# Editing a nanobody against a bacterial Trp-rich protein

The starting design is a nanobody (VHH) of 122 residues, and the model cannot settle on where it sits against its target, a bacterial TIGR02450 family Trp-rich protein. The target sequence may represent just one domain of that protein.

Target: MDYKKIINSKWTAVNVKNREKHFLVVEKIKKNDPHGILVDYLQIEAVLTKNIYQIPMEQIKDKSKWIVGWKRD

Starting design: QVQLQESGGGLVQAGDSLRLSCTTSGSTSSIQINGWFRQAPGEEREFGASINTYGVTNYADSVKGRFTISRDNAKNTVYLQMNSLKAEDTAVYYCAAGTNPYGLNSGGFDYWGQGTQVTVSS

A model of the two together, with the target as the first chain:
């Protein structure tokens, strides 16, 4: 995955919770973590519920948690 | 069960400061995020601020720089310090808690208080 083009990318959660399986990356932001280090975060929107989450960008690269694309089962 | 109780609301003048408190009781060990939302008359409830178990804070653009969220874990209490209040800050303020530390909108929060009124006169 070319992470420079991550906005509008589509993802599938490996472990589905709250019926939230498919997500869209809607924004990438930089924030200081509690130790003052700039960290990239992604704002992701669950397609079904419209709930928005802010996760560290490194989490999306964890293939045990995320699969690229909107995948069926 | 988790119960949340807000306090500290009231009537203030524009430019004043006010501190809201939210005391959490019950089965609090599962809580991973605390937040404050607000709802003006005729509007949908909107996100104000959050603090998660990792210490990461988030603020709505409309309050950034004026509001500060903090948590006292020993007292199971979350605070919202509101400075430089404006008439548009008038709303019912709700504290909220959730089990997902990454939540950003109301659907990411599982428990809600009853609300406390904040009125800012100009």
């Amino acid at each position: 995955m070319d992470y420079k083009k991550i906005i509008n990318s589509k993802w599938t959660a490996v472990n589905v919770k709250n019926r939230e399986k498919h997500f869209l990356v809607v924004e990438k932001i930089k924030k200081n973590d509690p130790h003052g280090i700039l960290v990239d975060y992604l704002q992701i929107e669950a397609v079904l519920t419209k709930n928005i989450y802010q996760i560290p960008m490194e989490q999306i690269k964890d293939k045990s948690k995320w699969i690229v694309g909107w995948k069926r089962d | 069960q988790v119960q949340l109780q807000e306090s500290g609301g009231g009537l203030v003048q524009a430019g004043d400061s006010l501190r809201l408190s939210c005391t959490t009781s019950g089965s609090t060990s599962s809580i991973q995020i605390n937040g404050w939302f607000r709802q003006a008359p005729g509007e949908e409830r909107e996100f104000g601020a959050s603090i998660n178990t990792y210490g990461v804070t988030n603020y709505a653009d409309s309050v950034k720089g004026r509001f500060t969220i903090s948590r006292d874990n020993a007292k199971n209490t979350v605070y919202l310090q509101m400075n430089s209040l404006k008439a548009e800050d008038t709303a019912v303020y709700y504290c909220a808690a959730g089990t997902n530390p990454y939540g950003l909108n109301s659907g990411g929060f599982d428990y809600w208080g009853q609300g406390t009124q904040v009125t800012v006169s100009s």

Every structure and outcome here is a model's prediction, and none is a laboratory measurement. Residues are numbered sequentially along each chain, not by an antibody scheme. Each edit changes the binder and is judged against the working design, the best sequence up to that point.

## G108E

Replacing G108 in CDR3 with glutamate makes predicted binding weaker. Glutamate adds bulk and negative charge and restricts a backbone that glycine leaves flexible. Neither version has a reliable pose, so contacts cannot tell us which change matters. The starting sequence remains the working design.

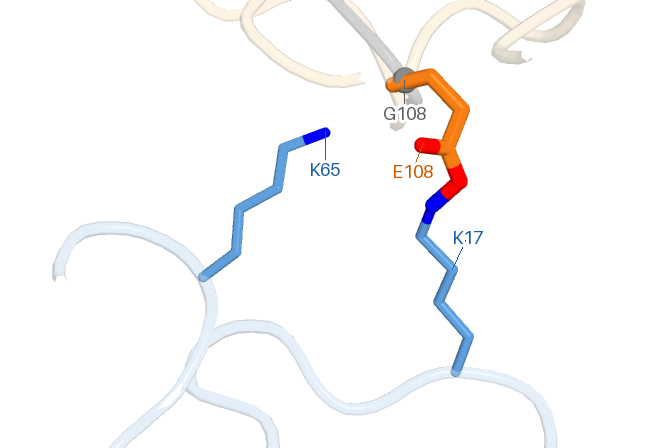
G108E near target K17 and K65, with the old binder overlaid on the new pose, the old side chain in gray, the new one in orange and target residues in blue. Dashes in these pictures mark polar contacts in a single prediction; only those that persist from model to model count as bonds in the text.

## Y102K

Y102K, also in CDR3, is predicted to be deleterious. A broad aromatic ring gives way to a flexible, positively charged chain. The binder's placement is uncertain both before and after, so no particular contact explains the loss. Y102 stays.

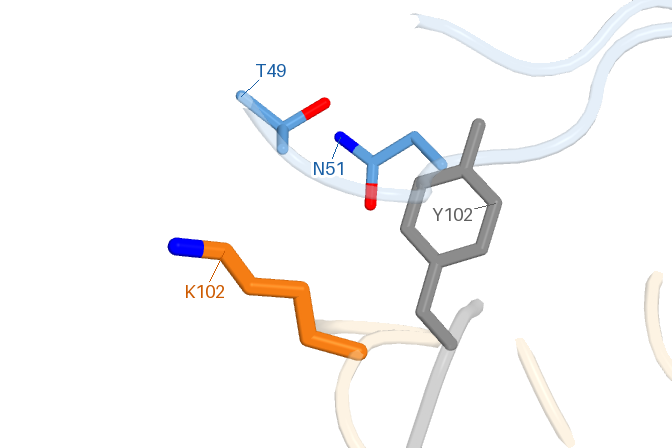
Y102K near target T49 and N51, with the old binder overlaid on the new pose.

## G103V

With valine at CDR3 position 103, the modelled interaction gets stronger. The binder now has a defined pose, in which V103 rests against Y53 on a strand of the target. Valine offers that ring a small hydrophobic surface that glycine lacks, and its branched side chain may also steady the loop. G103V enters the working design.

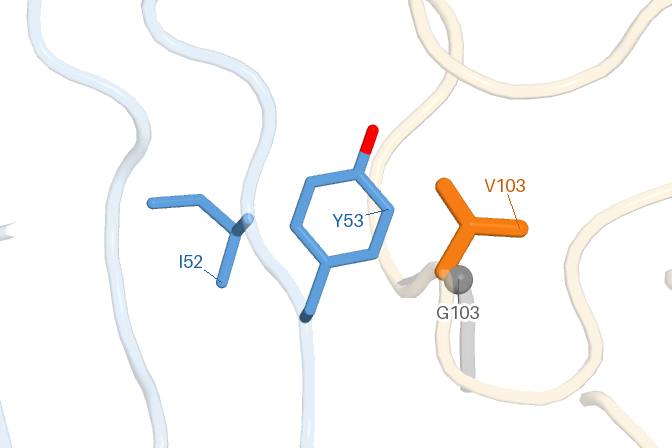
G103V with target I52 and Y53.

## V103F

Phenylalanine at the same position is expected to give a much weaker binder. Where valine lay against target Y53, the variant has no dependable placement at all. Pairing two aromatic rings can be favorable, but only if there is room, and this site probably has too little. V103 is kept.

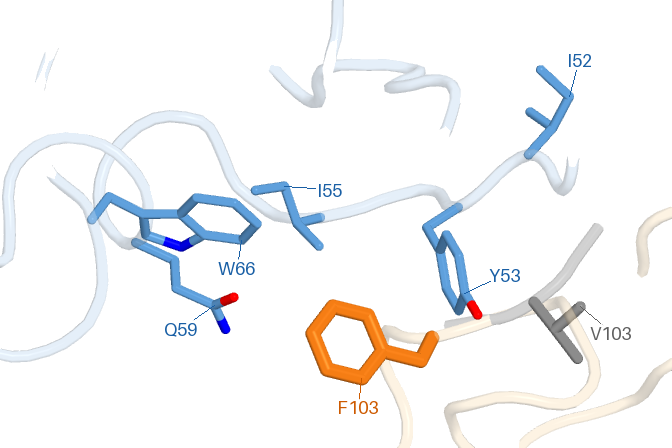
V103F with target I52, Y53, I55, Q59 and W66.

## L104H

The predicted effect of L104H is strongly negative. In the working design, this CDR3 leucine nestles against target Q43, I52, Y53 and Q54, and its backbone hydrogen-bonds to the backbone of I52. With histidine, the pose becomes uncertain. A flat, polar ring is probably a poor substitute for leucine's nonpolar branches, and poorer packing could unsettle the backbone pairing too. Leucine stays.

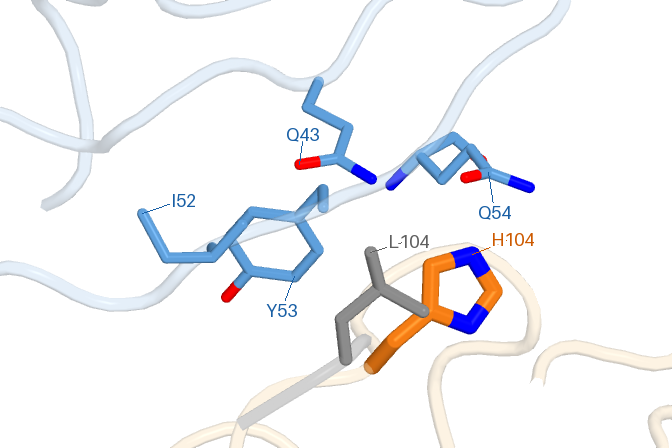
L104H with target Q43, I52, Y53 and Q54, the variant overlaid on the earlier design's pose.

## Y102N

Y102N weakens predicted binding. Now that the working design has a pose, we can see what the binder's Y102 does. It lies across target Y53, Q54, I55 and P56, pairs its backbone with that of Q54, and hydrogen-bonds to Q59 in a helix.

The asparagine variant cannot be placed reliably. Asparagine can form hydrogen bonds, but it is likely too short to cover this stretch of the target. The working design keeps tyrosine.

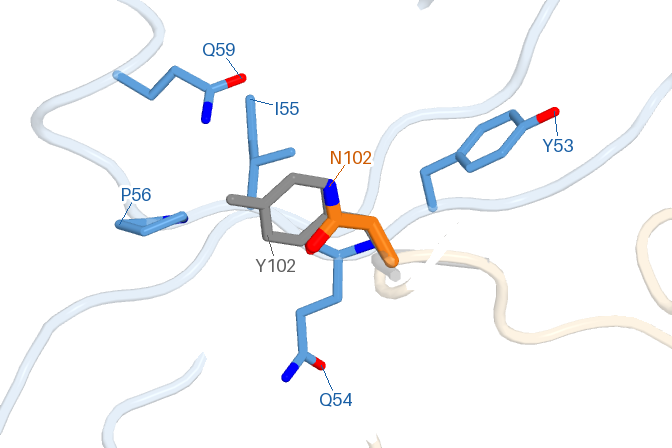
Y102N with target Y53, Q54, I55, P56 and Q59.

## N58E

When CDR2 residue N58 becomes glutamate, the modelled interaction gets much weaker. The asparagine forms hydrogen bonds with target K31 and Q54, whereas the variant has no settled pose. A negative charge near a lysine might look attractive, but glutamate is longer and cannot donate a hydrogen bond from its side chain. The site seems to depend on the reach and bonding pattern of the amide, and N58 is retained.

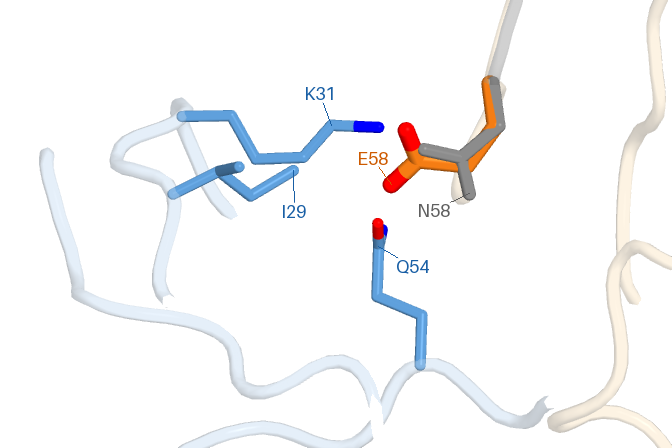
N58E with target I29, K31 and Q54, the variant overlaid on the earlier design's pose.

## Y102L

Y102L is predicted to be highly deleterious. Tyrosine's contacts along target Y53 to P56 and its hydrogen bond to Q59 give way to an uncertain pose. Leucine is hydrophobic, but it has neither a broad flat face nor a polar tip. Taken with lysine and asparagine, it suggests that the size and shape of the ring matter. Y102 remains.

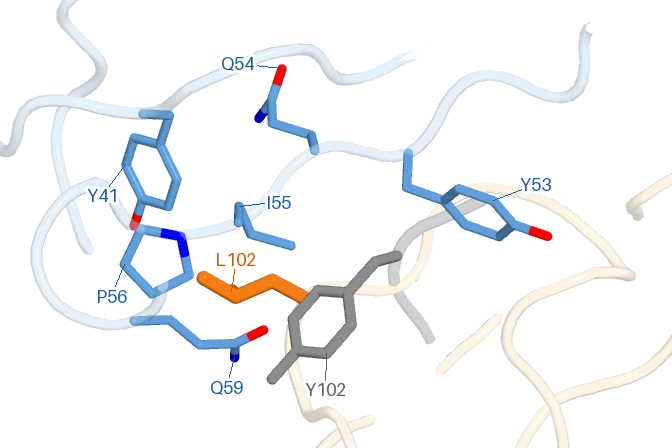
Y102L with target Y41, Y53, Q54, I55, P56 and Q59.

## V103L

Predicted binding is weaker with leucine at position 103. Valine's contact with target Y53 is replaced by a complex that the model cannot pin down. The penalty is milder than for phenylalanine, which fits a site with limited space. Glycine apparently offers too little, and the larger side chains too much, so valine stays.

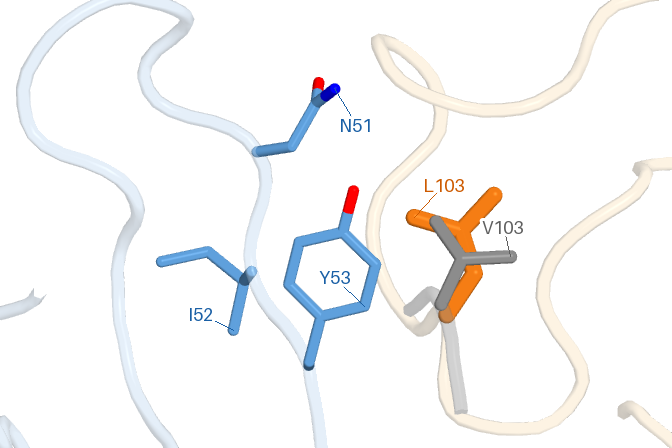
V103L with target N51, I52 and Y53.

## S106E

S106E is predicted to be beneficial. Neither serine nor glutamate at this CDR3 position makes a persistent contact with the target, so contacts do not explain the gain. Glutamate might influence the loop's shape, or be drawn from a distance to the lysine-rich target, but both ideas are conjecture. The working design now carries G103V+S106E.

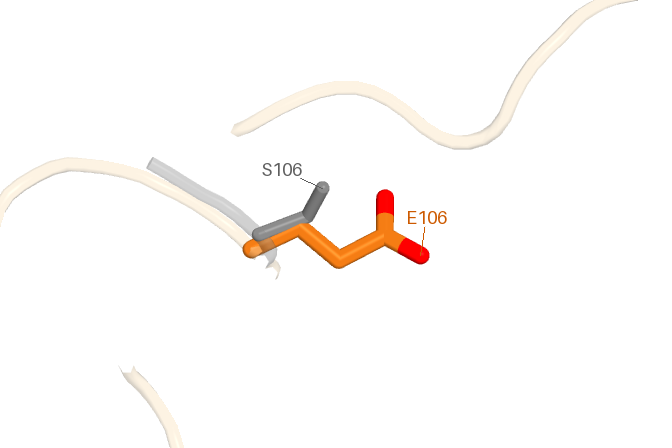
S106E, with no target residue close enough to be drawn.

## Y54W

Changing the binder's Y54 to tryptophan makes the modelled interaction much weaker. Both residues only graze P34, in a loop of the target, so the contacts leave this large loss unexplained. The bigger ring may disturb CDR2, where the edit sits. The design is set aside.

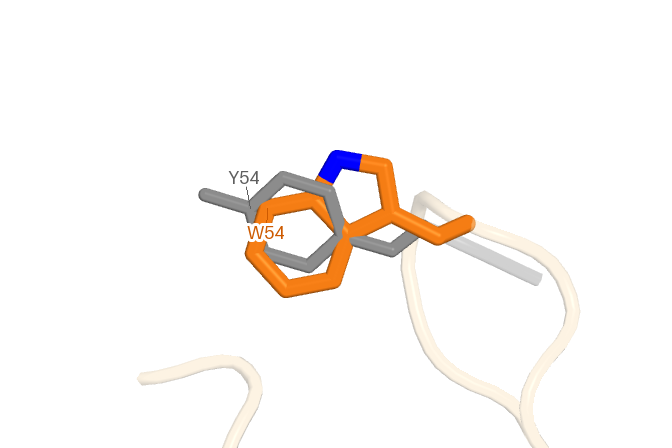
Y54W, with no target residue close enough to be drawn.

## T53V

The neighboring CDR2 edit, T53V, is predicted to be neutral. Neither residue stays in contact with the target. Valine has nearly the shape of threonine, with a methyl group in place of the hydroxyl, and that difference seems to matter little here. With nothing gained, the binder keeps T53.

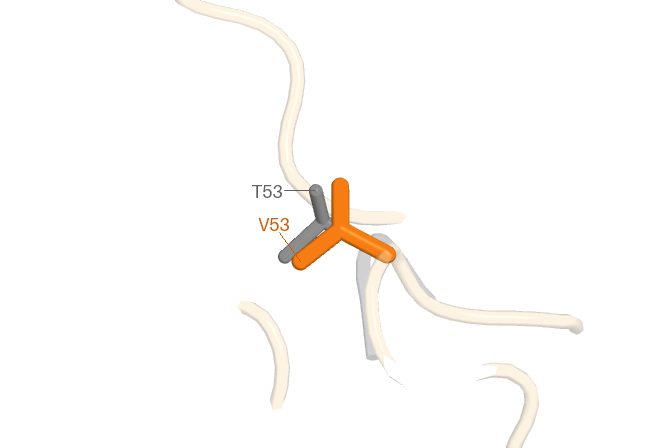
T53V, with no target residue close enough to be drawn.

## G107T

G107T has a large negative predicted effect. This CDR3 glycine just brushes target N51, and with threonine the binder no longer holds a clear pose. A residue can matter even when it makes little contact. Glycine may allow a backbone bend or a close approach that a branched side chain prevents. G107 stays.

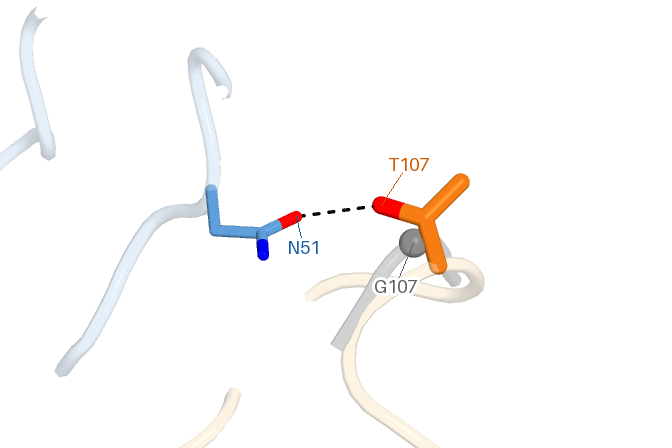
G107T with target N51.

## G107Y

The G107Y design is expected to be a far weaker binder. Glycine's light touch on target N51 again gives way to an unresolved placement. Threonine and tyrosine differ greatly in size yet both fare badly, which suggests that the position needs glycine's flexibility or its lack of a side chain. The working design is unchanged.

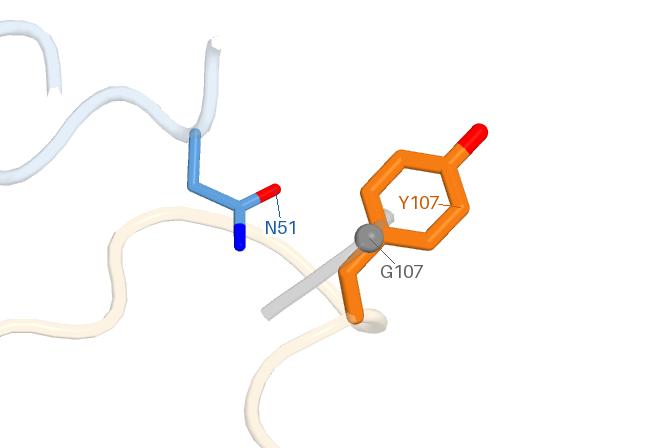
G107Y with target N51.

## N105T

Predicted binding is stronger with threonine at CDR3 position 105. The original asparagine leans on target N51 and hydrogen-bonds both to it and to the backbone of I52. Threonine preserves those hydrogen bonds but shifts its packing from N51 to I52. Next door, the binder's L104 loses its contact with target Y53.

Threonine combines a hydroxyl with a methyl group, so it plausibly satisfies the polar partners while giving I52 a nonpolar surface. The working design becomes G103V+N105T+S106E.

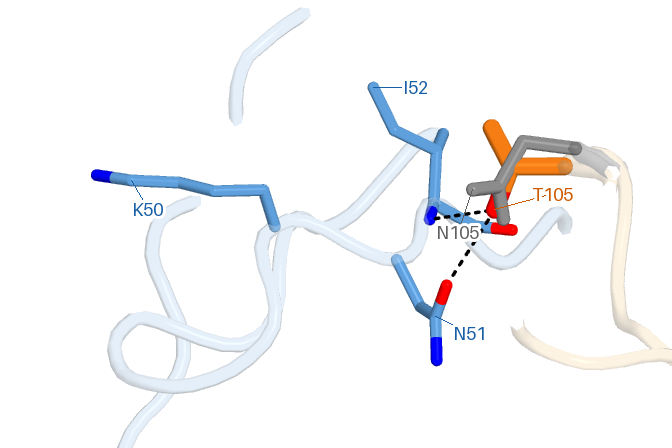
N105T with target K50, N51 and I52.

## T105Y

With T105Y, the modelled interaction weakens sharply. Threonine sits close against target I52 and hydrogen-bonds to N51 and the I52 backbone, while the tyrosine variant has no trustworthy pose. Tyrosine also has a hydroxyl, but holds it at the far end of a large ring. Both asparagine and threonine fit here, which points to a need for a short polar side chain. T105 is kept.

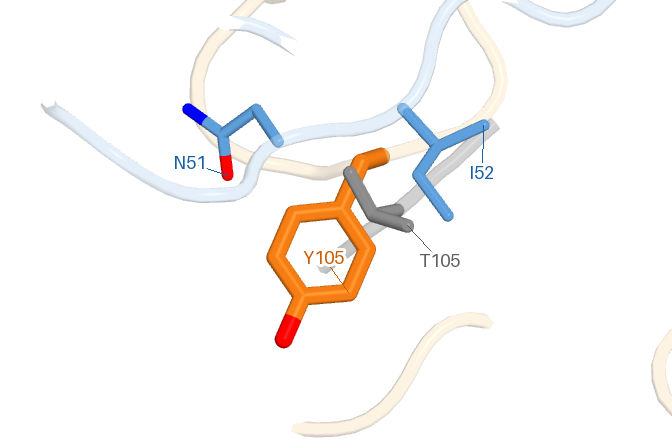
T105Y with target N51 and I52.

## Y102L

Made in the working design that now includes N105T+S106E, Y102L is again predicted to be highly deleterious. Tyrosine still spans target Y53 to P56, with hydrogen bonds to the Q54 backbone and Q59, and leucine again leaves the pose in doubt. The gains elsewhere in CDR3 do not appear to make the ring dispensable, and Y102 stays.

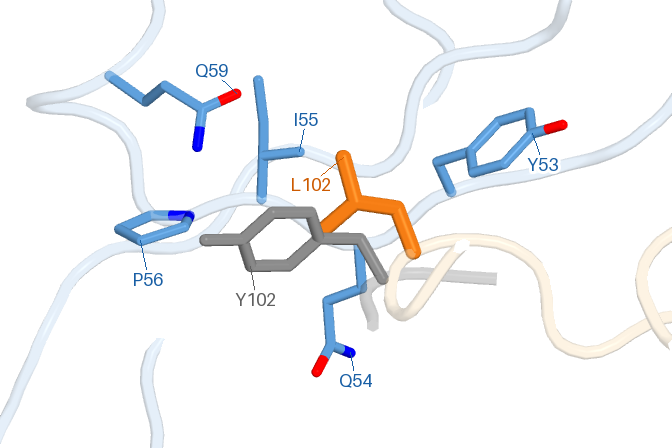
Y102L with target Y53, Q54, I55, P56 and Q59, the variant overlaid on the earlier design's pose.

## N100G

N100G makes predicted binding much weaker. The CDR3 asparagine presses against target Y53, the same residue that binder Y102 and V103 touch. With glycine, the model loses its grip on the pose. Removing the side chain takes away packing surface and probably loosens the loop, and this design cannot separate the two effects. N100 is retained.

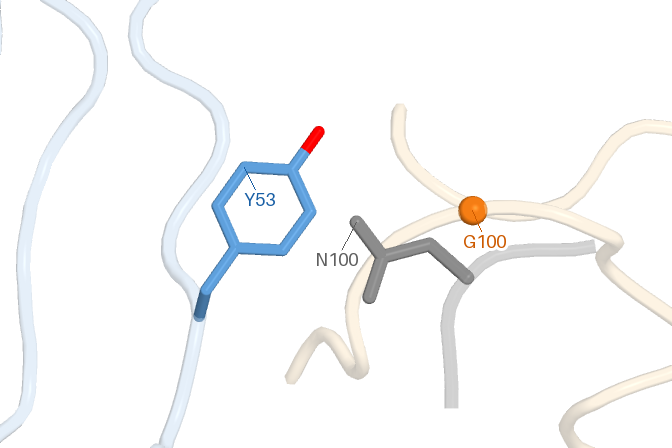
N100G with target Y53, the variant overlaid on the earlier design's pose.

## Y102W

Tryptophan at position 102 leaves predicted binding about the same. It maintains the backbone pairing with target Q54 and lies against Q54, I55 and P56, but gives up tyrosine's contact with Y53 and the hydrogen bond to Q59. The larger ring may compensate for those losses. A broad aromatic face therefore seems more important than the bond to Q59. As there is no clear gain, tyrosine stays.

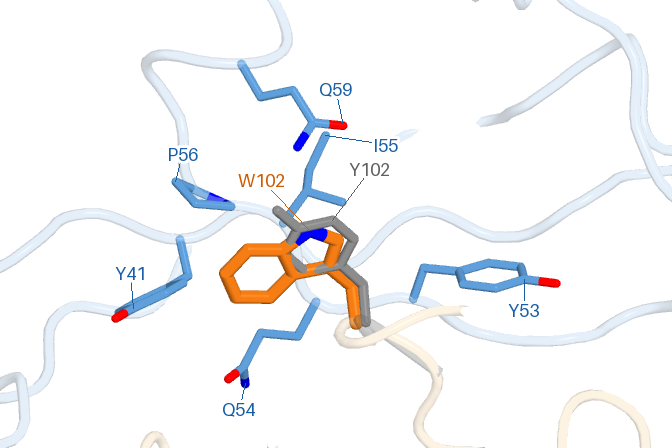
Y102W with target Y41, Y53, Q54, I55, P56 and Q59.

## The resulting design

The best design overall is G103V+N105T+S106E. It is expected to be a much stronger binder than the starting sequence, although the model has only moderate confidence in its interface.

Final design: QVQLQESGGGLVQAGDSLRLSCTTSGSTSSIQINGWFRQAPGEEREFGASINTYGVTNYADSVKGRFTISRDNAKNTVYLQMNSLKAEDTAVYYCAAGTNPYVLTEGGFDYWGQGTQVTVSS

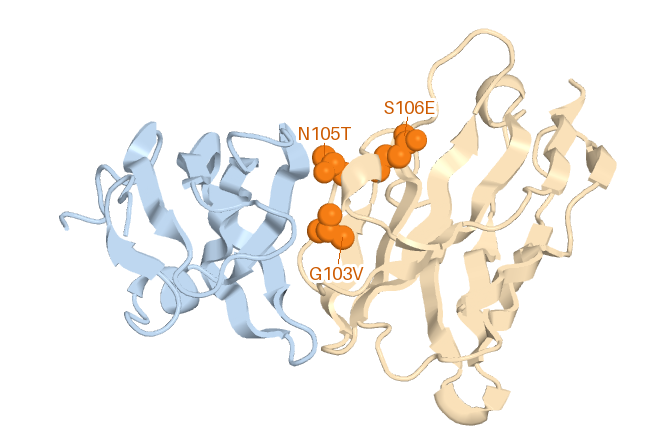
The whole final complex, with the target in pale blue, the binder in pale orange and the side chains that differ from the start as orange spheres.

## What this target wants from a binder

The predictions favor a CDR3 that runs along the target strand from N51 to P56. Binder residues 102 and 104 pair their backbones with target Q54 and I52, and the backbone of binder G108 hydrogen-bonds to target N51. CDR2 adds a second patch, where V56 rests on target P34, the T57 backbone bonds to target K31, and N58 bonds to target K31 and Q54.

On the binder, the preferred side chains are a large aromatic at 102, either tyrosine or tryptophan, and a compact valine at 103, which joins N100 against target Y53. Leucine suits 104, where it meets target Q43, I52 and Q54. Position 105 favors a short hydrogen-bonding residue, with threonine ahead of asparagine. Glutamate at 106 helps predicted binding for reasons the contacts do not reveal.

The predictions argue against nonaromatic residues at 102, extra bulk at 103 or 105, histidine at 104 and glycine at 100. They also favor leaving G107, G108, N58 and the binder's Y54 as they are. Overall, the modelled site rewards side chains of closely matched size on a loop that can pair with the target's strand.